The target is a peptidase M1 alanyl aminopeptidase C-terminal domain-containing protein from Halothiobacillaceae, possibly a single domain of it.

Target sequence: MLTAFEARWRHDPLVMDKWFALQAQRSDENALARVMALMEHPTFSIKNPNRVRALIGSFARINPLRFHDSSGSGYQWLADRIIELDAMNPQIAARMASVFNTWKRFDGNRAALMRGALKKIHDRPDCSADLAEITGKALGH

Starting nanobody, numbered sequentially along the chain: QVQLQESGGGLVQAGGSLRLSCAASGNISDFLWVGWYRQAPGKEREFVAAIFNDGAILYADSVKGRFTISRDNAKNTVYLQMNSLKPEDTAVYYCASSGRDYWGQGTQVTVSS

Folding the sequences together gives this model.
């Protein structure tokens, strides 16, 4: 069931992009679960670059409390989304993967988890050239 | 269904040493990385060290210079050599792999004054 806001604006792509971004930025303990559920929203498509940036990009870049949860669940989720995106749009996948560029600046736990996410993406035999370049540079290759 | 089993814990006096082992039921070189975490009573589980399948190693600042992580693929085991032990190192030590999806049951380390 859509909220009153969603029902009114669901056909306006600029308003909906902002709405997805605002949902991605809510930092309560259910944040990742909410973002995962919103990928099933009728107006979301992983093939729509603006919607990907609004939902997935905002969670990774504008929700640091939950993206950097010490469990690493945000990193693993993002890595899986990057792998999915790489099959469709390697340039967007590479841009999303650049979130991990600063992994060395984090504590040992998060650094290990982020480096692991980078290797999961990079070491795939079907990794695109664009994605391999970004992730390789992040790993120090 | 990968299983991790820690061993080597015990009671040791401050300044002493212990070596922990993490044996895997599967091929340990297939994990992207294996790490050690520890949990003291009443505290959250904290990172200690990790070793990656490409040989890279990370340590928590609190153990750097005192602990050494290593891997022996022939024995299918990751080790944590703990030297210059302090009472603050007292905890249950867990090994974990691949984004912490697999955990051992833990081994108790107690460091007395």
């Amino acid at each position: 069931m859509l909220t009153a806001f969603e029902a009114r604006w669901r056909h306006d792509p600029l308003v909906m992009d902002k709405w997805f971004a605002l949902q991605a930025q809510r930092s309560d303990e259910n944040a990742l679960a909410r973002v995962m559920a919103l990928m099933e929203h009728p107006t979301f498509s992983i093939k729509n670059p603006n919607r990907v940036r609004a939902l997935i990009g905002s969670f990774a870049r504008i929700n640091p409390l939950r993206f950097h949860d010490s469990s690493g669940s945000g990193y693993q989720w993002l890595a899986d989304r990057i792998i999915e995106l790489d099959a469709m749009n390697p340039q967007i996948a590479a841009r999303m993967a650049s979130v991990f560029n600063t992994w060395k600046r984090f504590d040992g736990n998060r650094a290990a988890l982020m480096r692991g996410a980078l290797k999961k993406i990079h070491d795939r035999p079907d990794c695109s050239a664009d994605l391999a370049e970004i992730t390789g540079k992040a790993l120090g290759h | 269904q990968v299983q991790l089993q820690e061993s080597g814990g015990g009671l040791v006096q401050a300044g002493g040493s212990l070596r922990l082992s993490c044996a895997a039921s599967g091929n340990i070189s297939d994990f992207l990385w294996v790490g050690w975490y520890r949990q003291a009573p009443g505290k959250e589980r904290e990172f200690v060290a990790a070793i990656f399948n490409d040989g890279a190693i990370l340590y928590a600042d609190s153990v750097k210079g005192r602990f050494t992580i290593s891997r022996d693929n022939a024995k299918n085991t990751v080790y944590l050599q703990m030297n210059s032990l302090k009472p603050e190192d007292t905890a249950v030590y867990y090994c974990a792999s691949s984004g912490r999806d697999y955990w051992g049951q833990g081994t108790q380390v107690t460091v007395s004054s």

Every structure described here, and every gain, loss or lack of change in binding, comes from computation rather than measurement.

The first design puts Y59P into the starting nanobody, our initial template, and is predicted to bind more weakly. Neither tyrosine nor proline at this CDR2 position keeps a contact with the target, so the interface offers no direct explanation. Proline restricts the backbone and may disturb the neighbouring binder residue L58, which lies against the target's W103, A111 and A112.

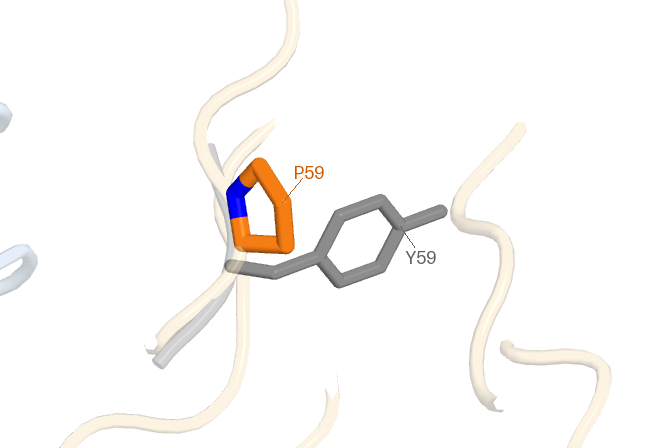
Y59P, with the old side chain in gray and the new one in orange; target residues, blue in the close-ups, are too distant to appear here. The close-ups each come from a single predicted structure, whose polar contacts are dashed; the text follows the consensus of the predictions, so the two can differ.

With L32F, in CDR1, the nanobody is predicted to bind far more weakly. The leucine rests against the target's K119 and K120, whose long hydrocarbon stems can serve as a nonpolar surface. With phenylalanine the binder cannot be placed reliably, perhaps because a broad, rigid ring fits that surface poorly.

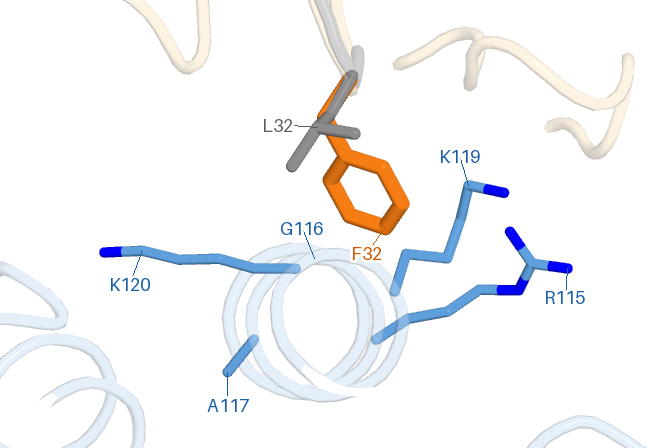
L32F overlaid on the template's pose, near target residues R115, G116, K119 and K120.

W33I, next door, is also predicted to bind much more weakly. The tryptophan covers the target's L113, and no dependable binding mode emerges without it. Isoleucine is hydrophobic too, so the indole's reach, flat face or hydrogen-bonding NH probably matters.

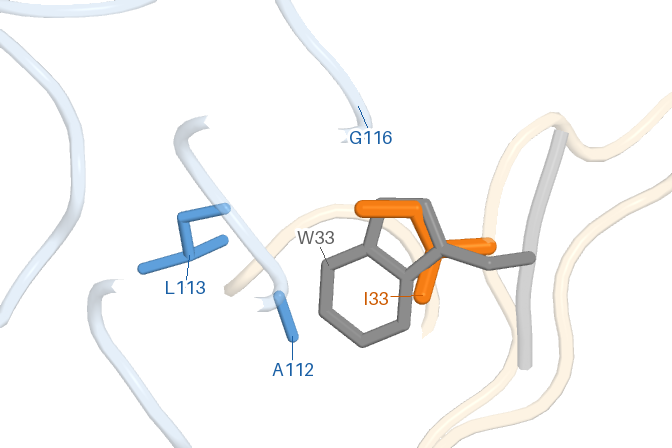
W33I beside target residues A112, L113 and G116.

The L32G design is expected to bind far more weakly than the template. Glycine leaves nothing to lie against the target's K119 and K120 and may loosen CDR1, and the binder's position becomes uncertain. Taken with L32F, this suggests that the site needs a side chain but is particular about its size or shape.

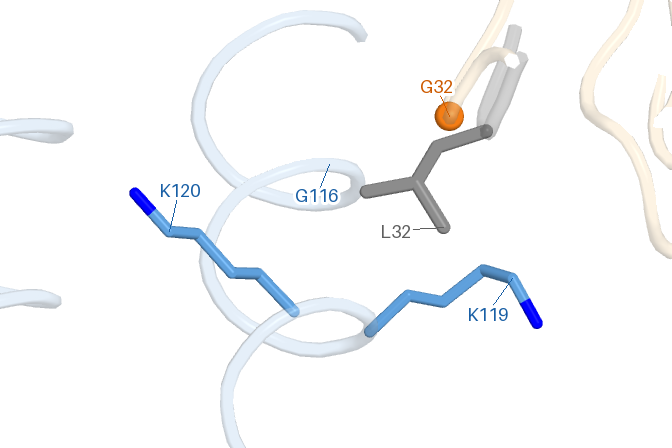
L32G superimposed on the template's pose, with target residues G116, K119 and K120.

G99F, in CDR3, is predicted to bind more tightly and becomes the template. Where glycine made no lasting contact, the ring now reaches the target's Q76, G116 and K120. Having no side chain, G116 leaves an open patch on the helix, and covering it plausibly contributes to the gain.

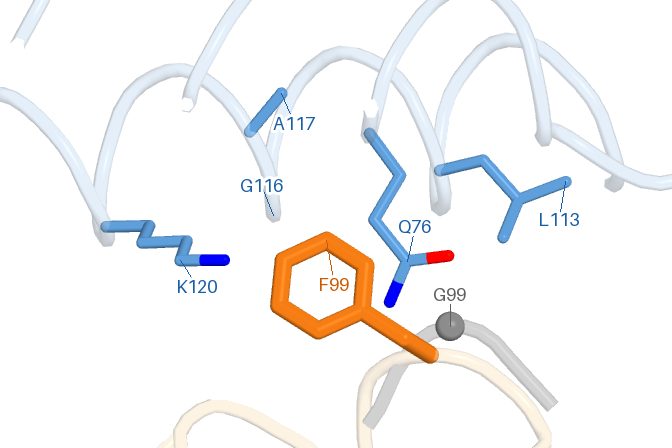
G99F among target residues Q76, L113, G116, A117 and K120.

Adding R100G to this template gives a design predicted to bind more weakly. This CDR3 arginine hydrogen-bonds to the backbone of the target's S70 in the starting model, but has no persistent contact in the current one, and neither does glycine. The binder's L32 does lose touch with the target's K119, so the cost may be indirect, perhaps through a more flexible CDR3.

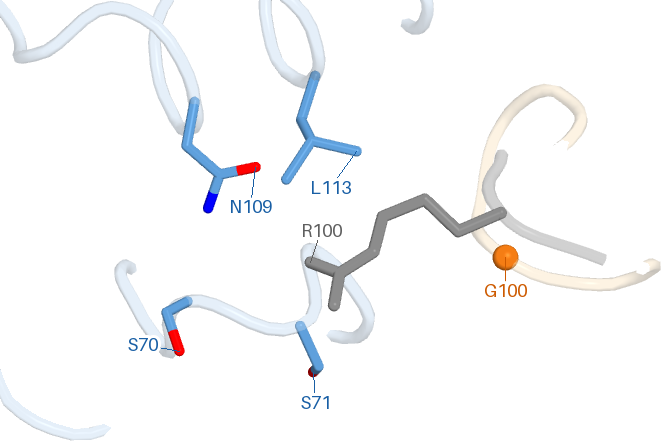
R100G with target residues S70, S71, N109 and L113.

F52L, in CDR2, is predicted to make the nanobody bind much more weakly. The template's phenylalanine lies along the helix, over the target's A112, R115 and K119. Leucine keeps the hydrophobic character but gives up the flat aromatic face, and the complex no longer settles into a credible arrangement.

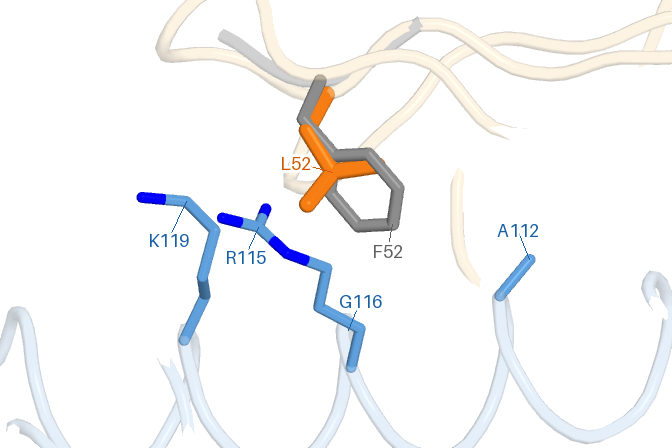
F52L laid onto the template's pose, by target residues A112, R115, G116 and K119.

For F52I, too, the prediction is far weaker binding. No trustworthy model forms to replace the ring's contacts with the target's A112, R115 and K119. Moving the aliphatic branch closer to the backbone does not help, which suggests that hydrophobicity alone is insufficient here.

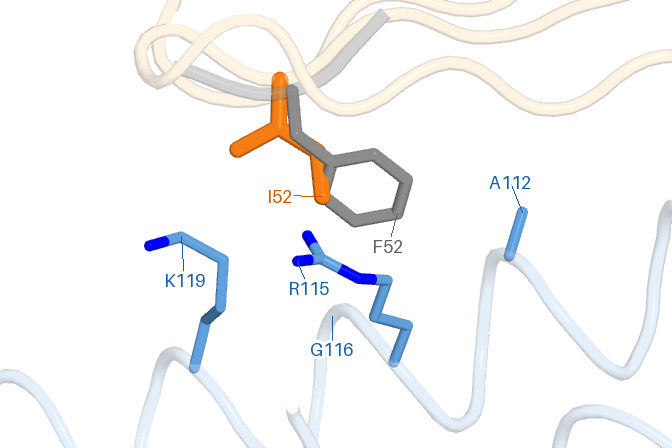
F52I set on the template's pose, alongside target residues A112, R115, G116 and K119.

The F52W design is likewise predicted to bind far more weakly, with no well-defined placement on the target. Aromatic character is therefore not enough either. The larger indole may be too bulky for the space that phenylalanine occupies between the target's A112, R115 and K119.

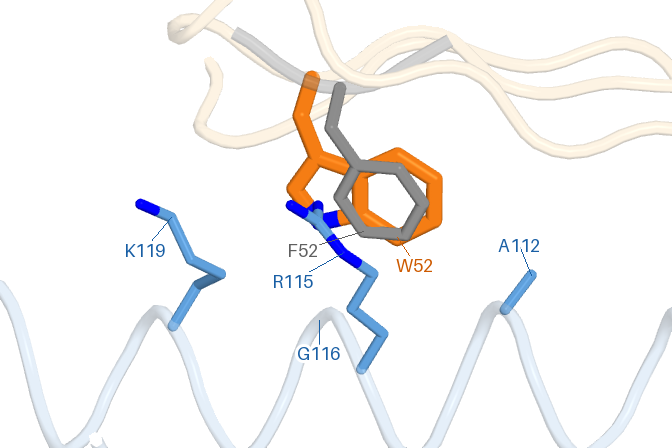
F52W next to target residues A112, R115, G116 and K119.

F52Y adds just a hydroxyl, and the design is predicted to bind much more weakly. Again the binding mode is unresolved. The hydroxyl might crowd the helix near the target's A112 or be buried without a partner. Together, these substitutions point to a site closely matched to phenylalanine's size, shape and nonpolar edge.

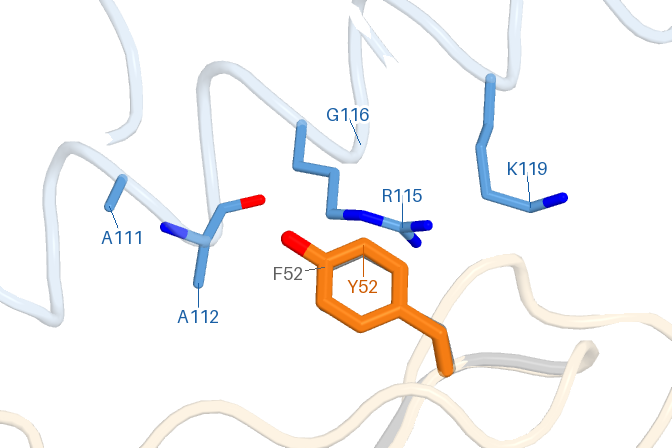
F52Y overlaid on the template's pose, with target residues A111, A112, R115, G116 and K119.

With A56Y, also in CDR2, the nanobody is predicted to bind more tightly. Alanine only grazes the target's R115, whereas tyrosine lies against both R115 and W103. An aromatic ring suits this pair, since it can engage an indole as well as an arginine's flat, charged end, and that probably underlies the gain. Y56 joins F99 in the template.

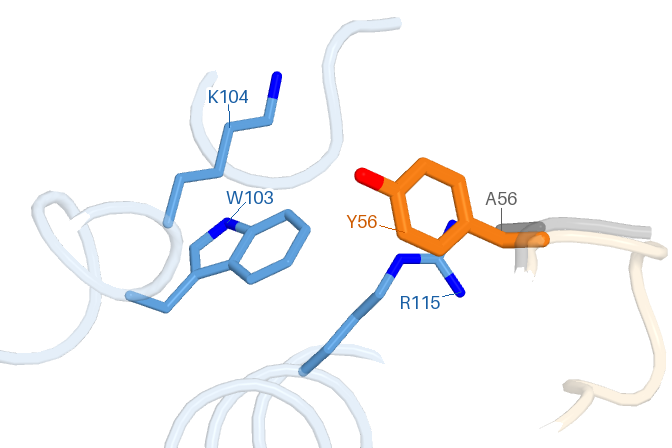
A56Y facing target residues W103, K104 and R115.

L32I is predicted to bind more tightly and is carried forward. Isoleucine touches the same target residues as leucine, K119 and K120, so the contacts alone do not explain the difference. Its branch near the backbone may steady CDR1 or improve the fit, while preserving the medium size that both phenylalanine and glycine abandon.

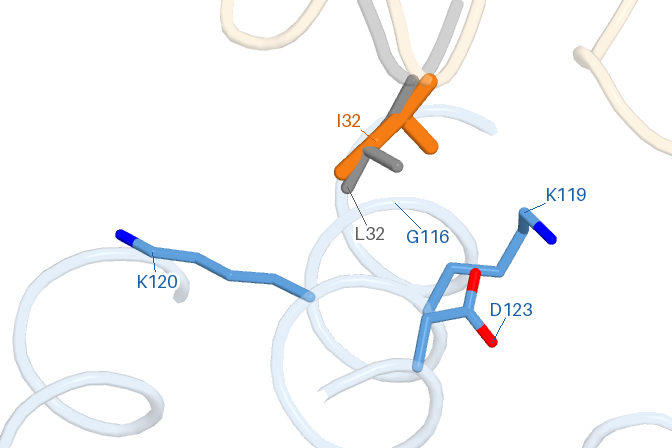
L32I near target residues G116, K119, K120 and D123.

The reversion F99G is predicted to bind about as tightly as the template, which keeps F99. Glycine gives up the ring's contacts with the target's Q76, G116, A117 and K120 at no apparent cost. The same ring helped earlier, so Y56 and I32 may now secure the complex well enough to make it dispensable. A well-connected residue is not necessarily an essential one.

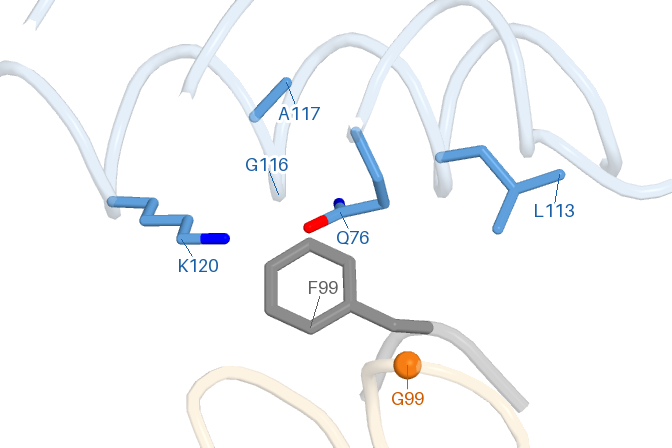
F99G with target residues Q76, L113, G116, A117 and K120.

Y56L yields a design predicted to bind far more weakly. The tyrosine's contacts with the target's W103 and R115 give way to a complex that cannot be modelled with any certainty. Earlier templates tolerate alanine here, so losing the ring is probably only part of the story; leucine's branched shape may itself be awkward at this site.

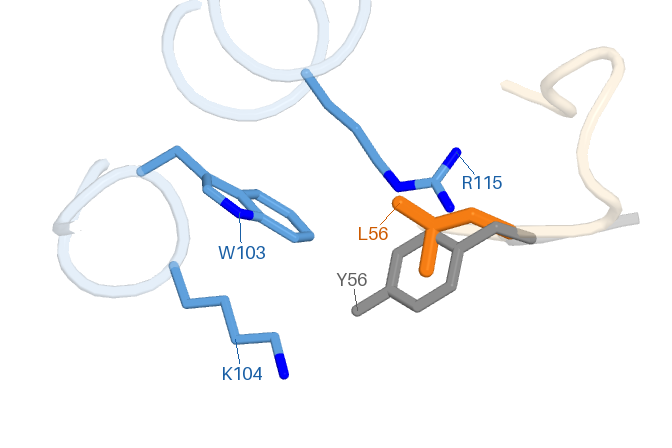
Y56L superimposed on the template's pose, beside target residues W103, K104 and R115.

The L58F design, altered in CDR2, is predicted to bind more weakly. Phenylalanine keeps leucine's contacts with the target's A111 and A112 and adds W103 and R115, while the binder's F52 gains G116. Elsewhere, however, the binder's W33 loses both its backbone hydrogen bond and its side-chain contact with the target's A112, and the binder's R100 loses a hydrogen bond to the target's N109. The larger ring seems to shift the nanobody, trading useful interactions for less valuable ones.

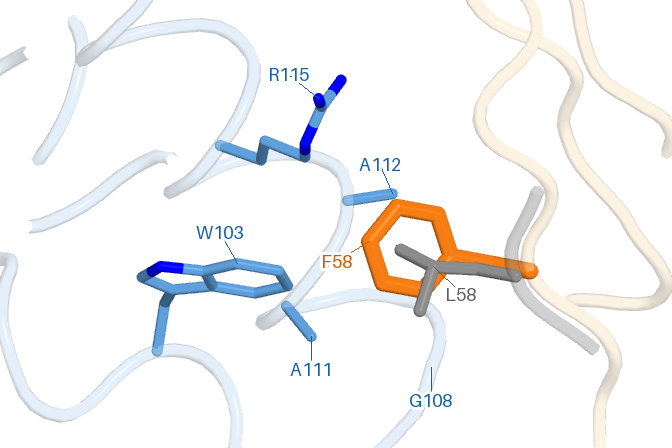
L58F among target residues W103, G108, A111, A112 and R115.

The best design overall is L32I+A56Y+G99F, which has a confidently modelled interface and is predicted to bind far more tightly than the starting nanobody.

Final sequence: QVQLQESGGGLVQAGGSLRLSCAASGNISDFIWVGWYRQAPGKEREFVAAIFNDGYILYADSVKGRFTISRDNAKNTVYLQMNSLKPEDTAVYYCASSFRDYWGQGTQVTVSS

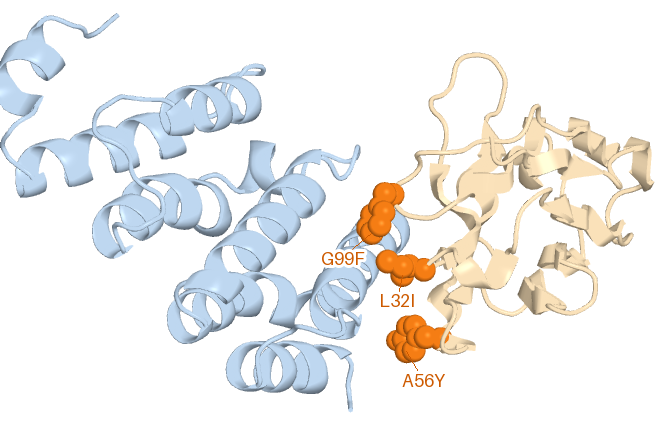
The final complex, with the target in pale blue, the binder in pale orange and the side chains of L32I+A56Y+G99F as orange spheres.

The predictions favor a binder that covers the target's helical face from G108 to K120, along with nearby W103, using closely fitted nonpolar side chains. On the binder, position 52 wants phenylalanine over A112, R115 and K119, and position 33 wants tryptophan against A112 and L113, with a hydrogen bond to the A112 backbone. Position 32 prefers a medium aliphatic residue against K119 and K120, with isoleucine the best of those tried. Tyrosine at 56 suits W103 and R115, and leucine at 58 suits A111 and A112. Phenylalanine at 99 is helpful in one background and optional in another.

Polar contacts complete the modelled interface. The binder's D54 forms salt bridges with the target's R115 and K119, and its N53 hydrogen-bonds to K119. In the framework, Y37 hydrogen-bonds to the target's N109, and F47 covers G108, N109 and A112. None of these binder residues is mutated here, so their importance is inferred from structure alone. The binder's R100, which in the final model hydrogen-bonds to N109 and the S70 backbone, is preferred to glycine.

The predictions argue against phenylalanine or glycine at 32, isoleucine at 33, leucine at 56, phenylalanine at 58, proline at 59, and even conservative replacements at 52. On this surface they favor matching side-chain shape over simply adding bulk or contacts.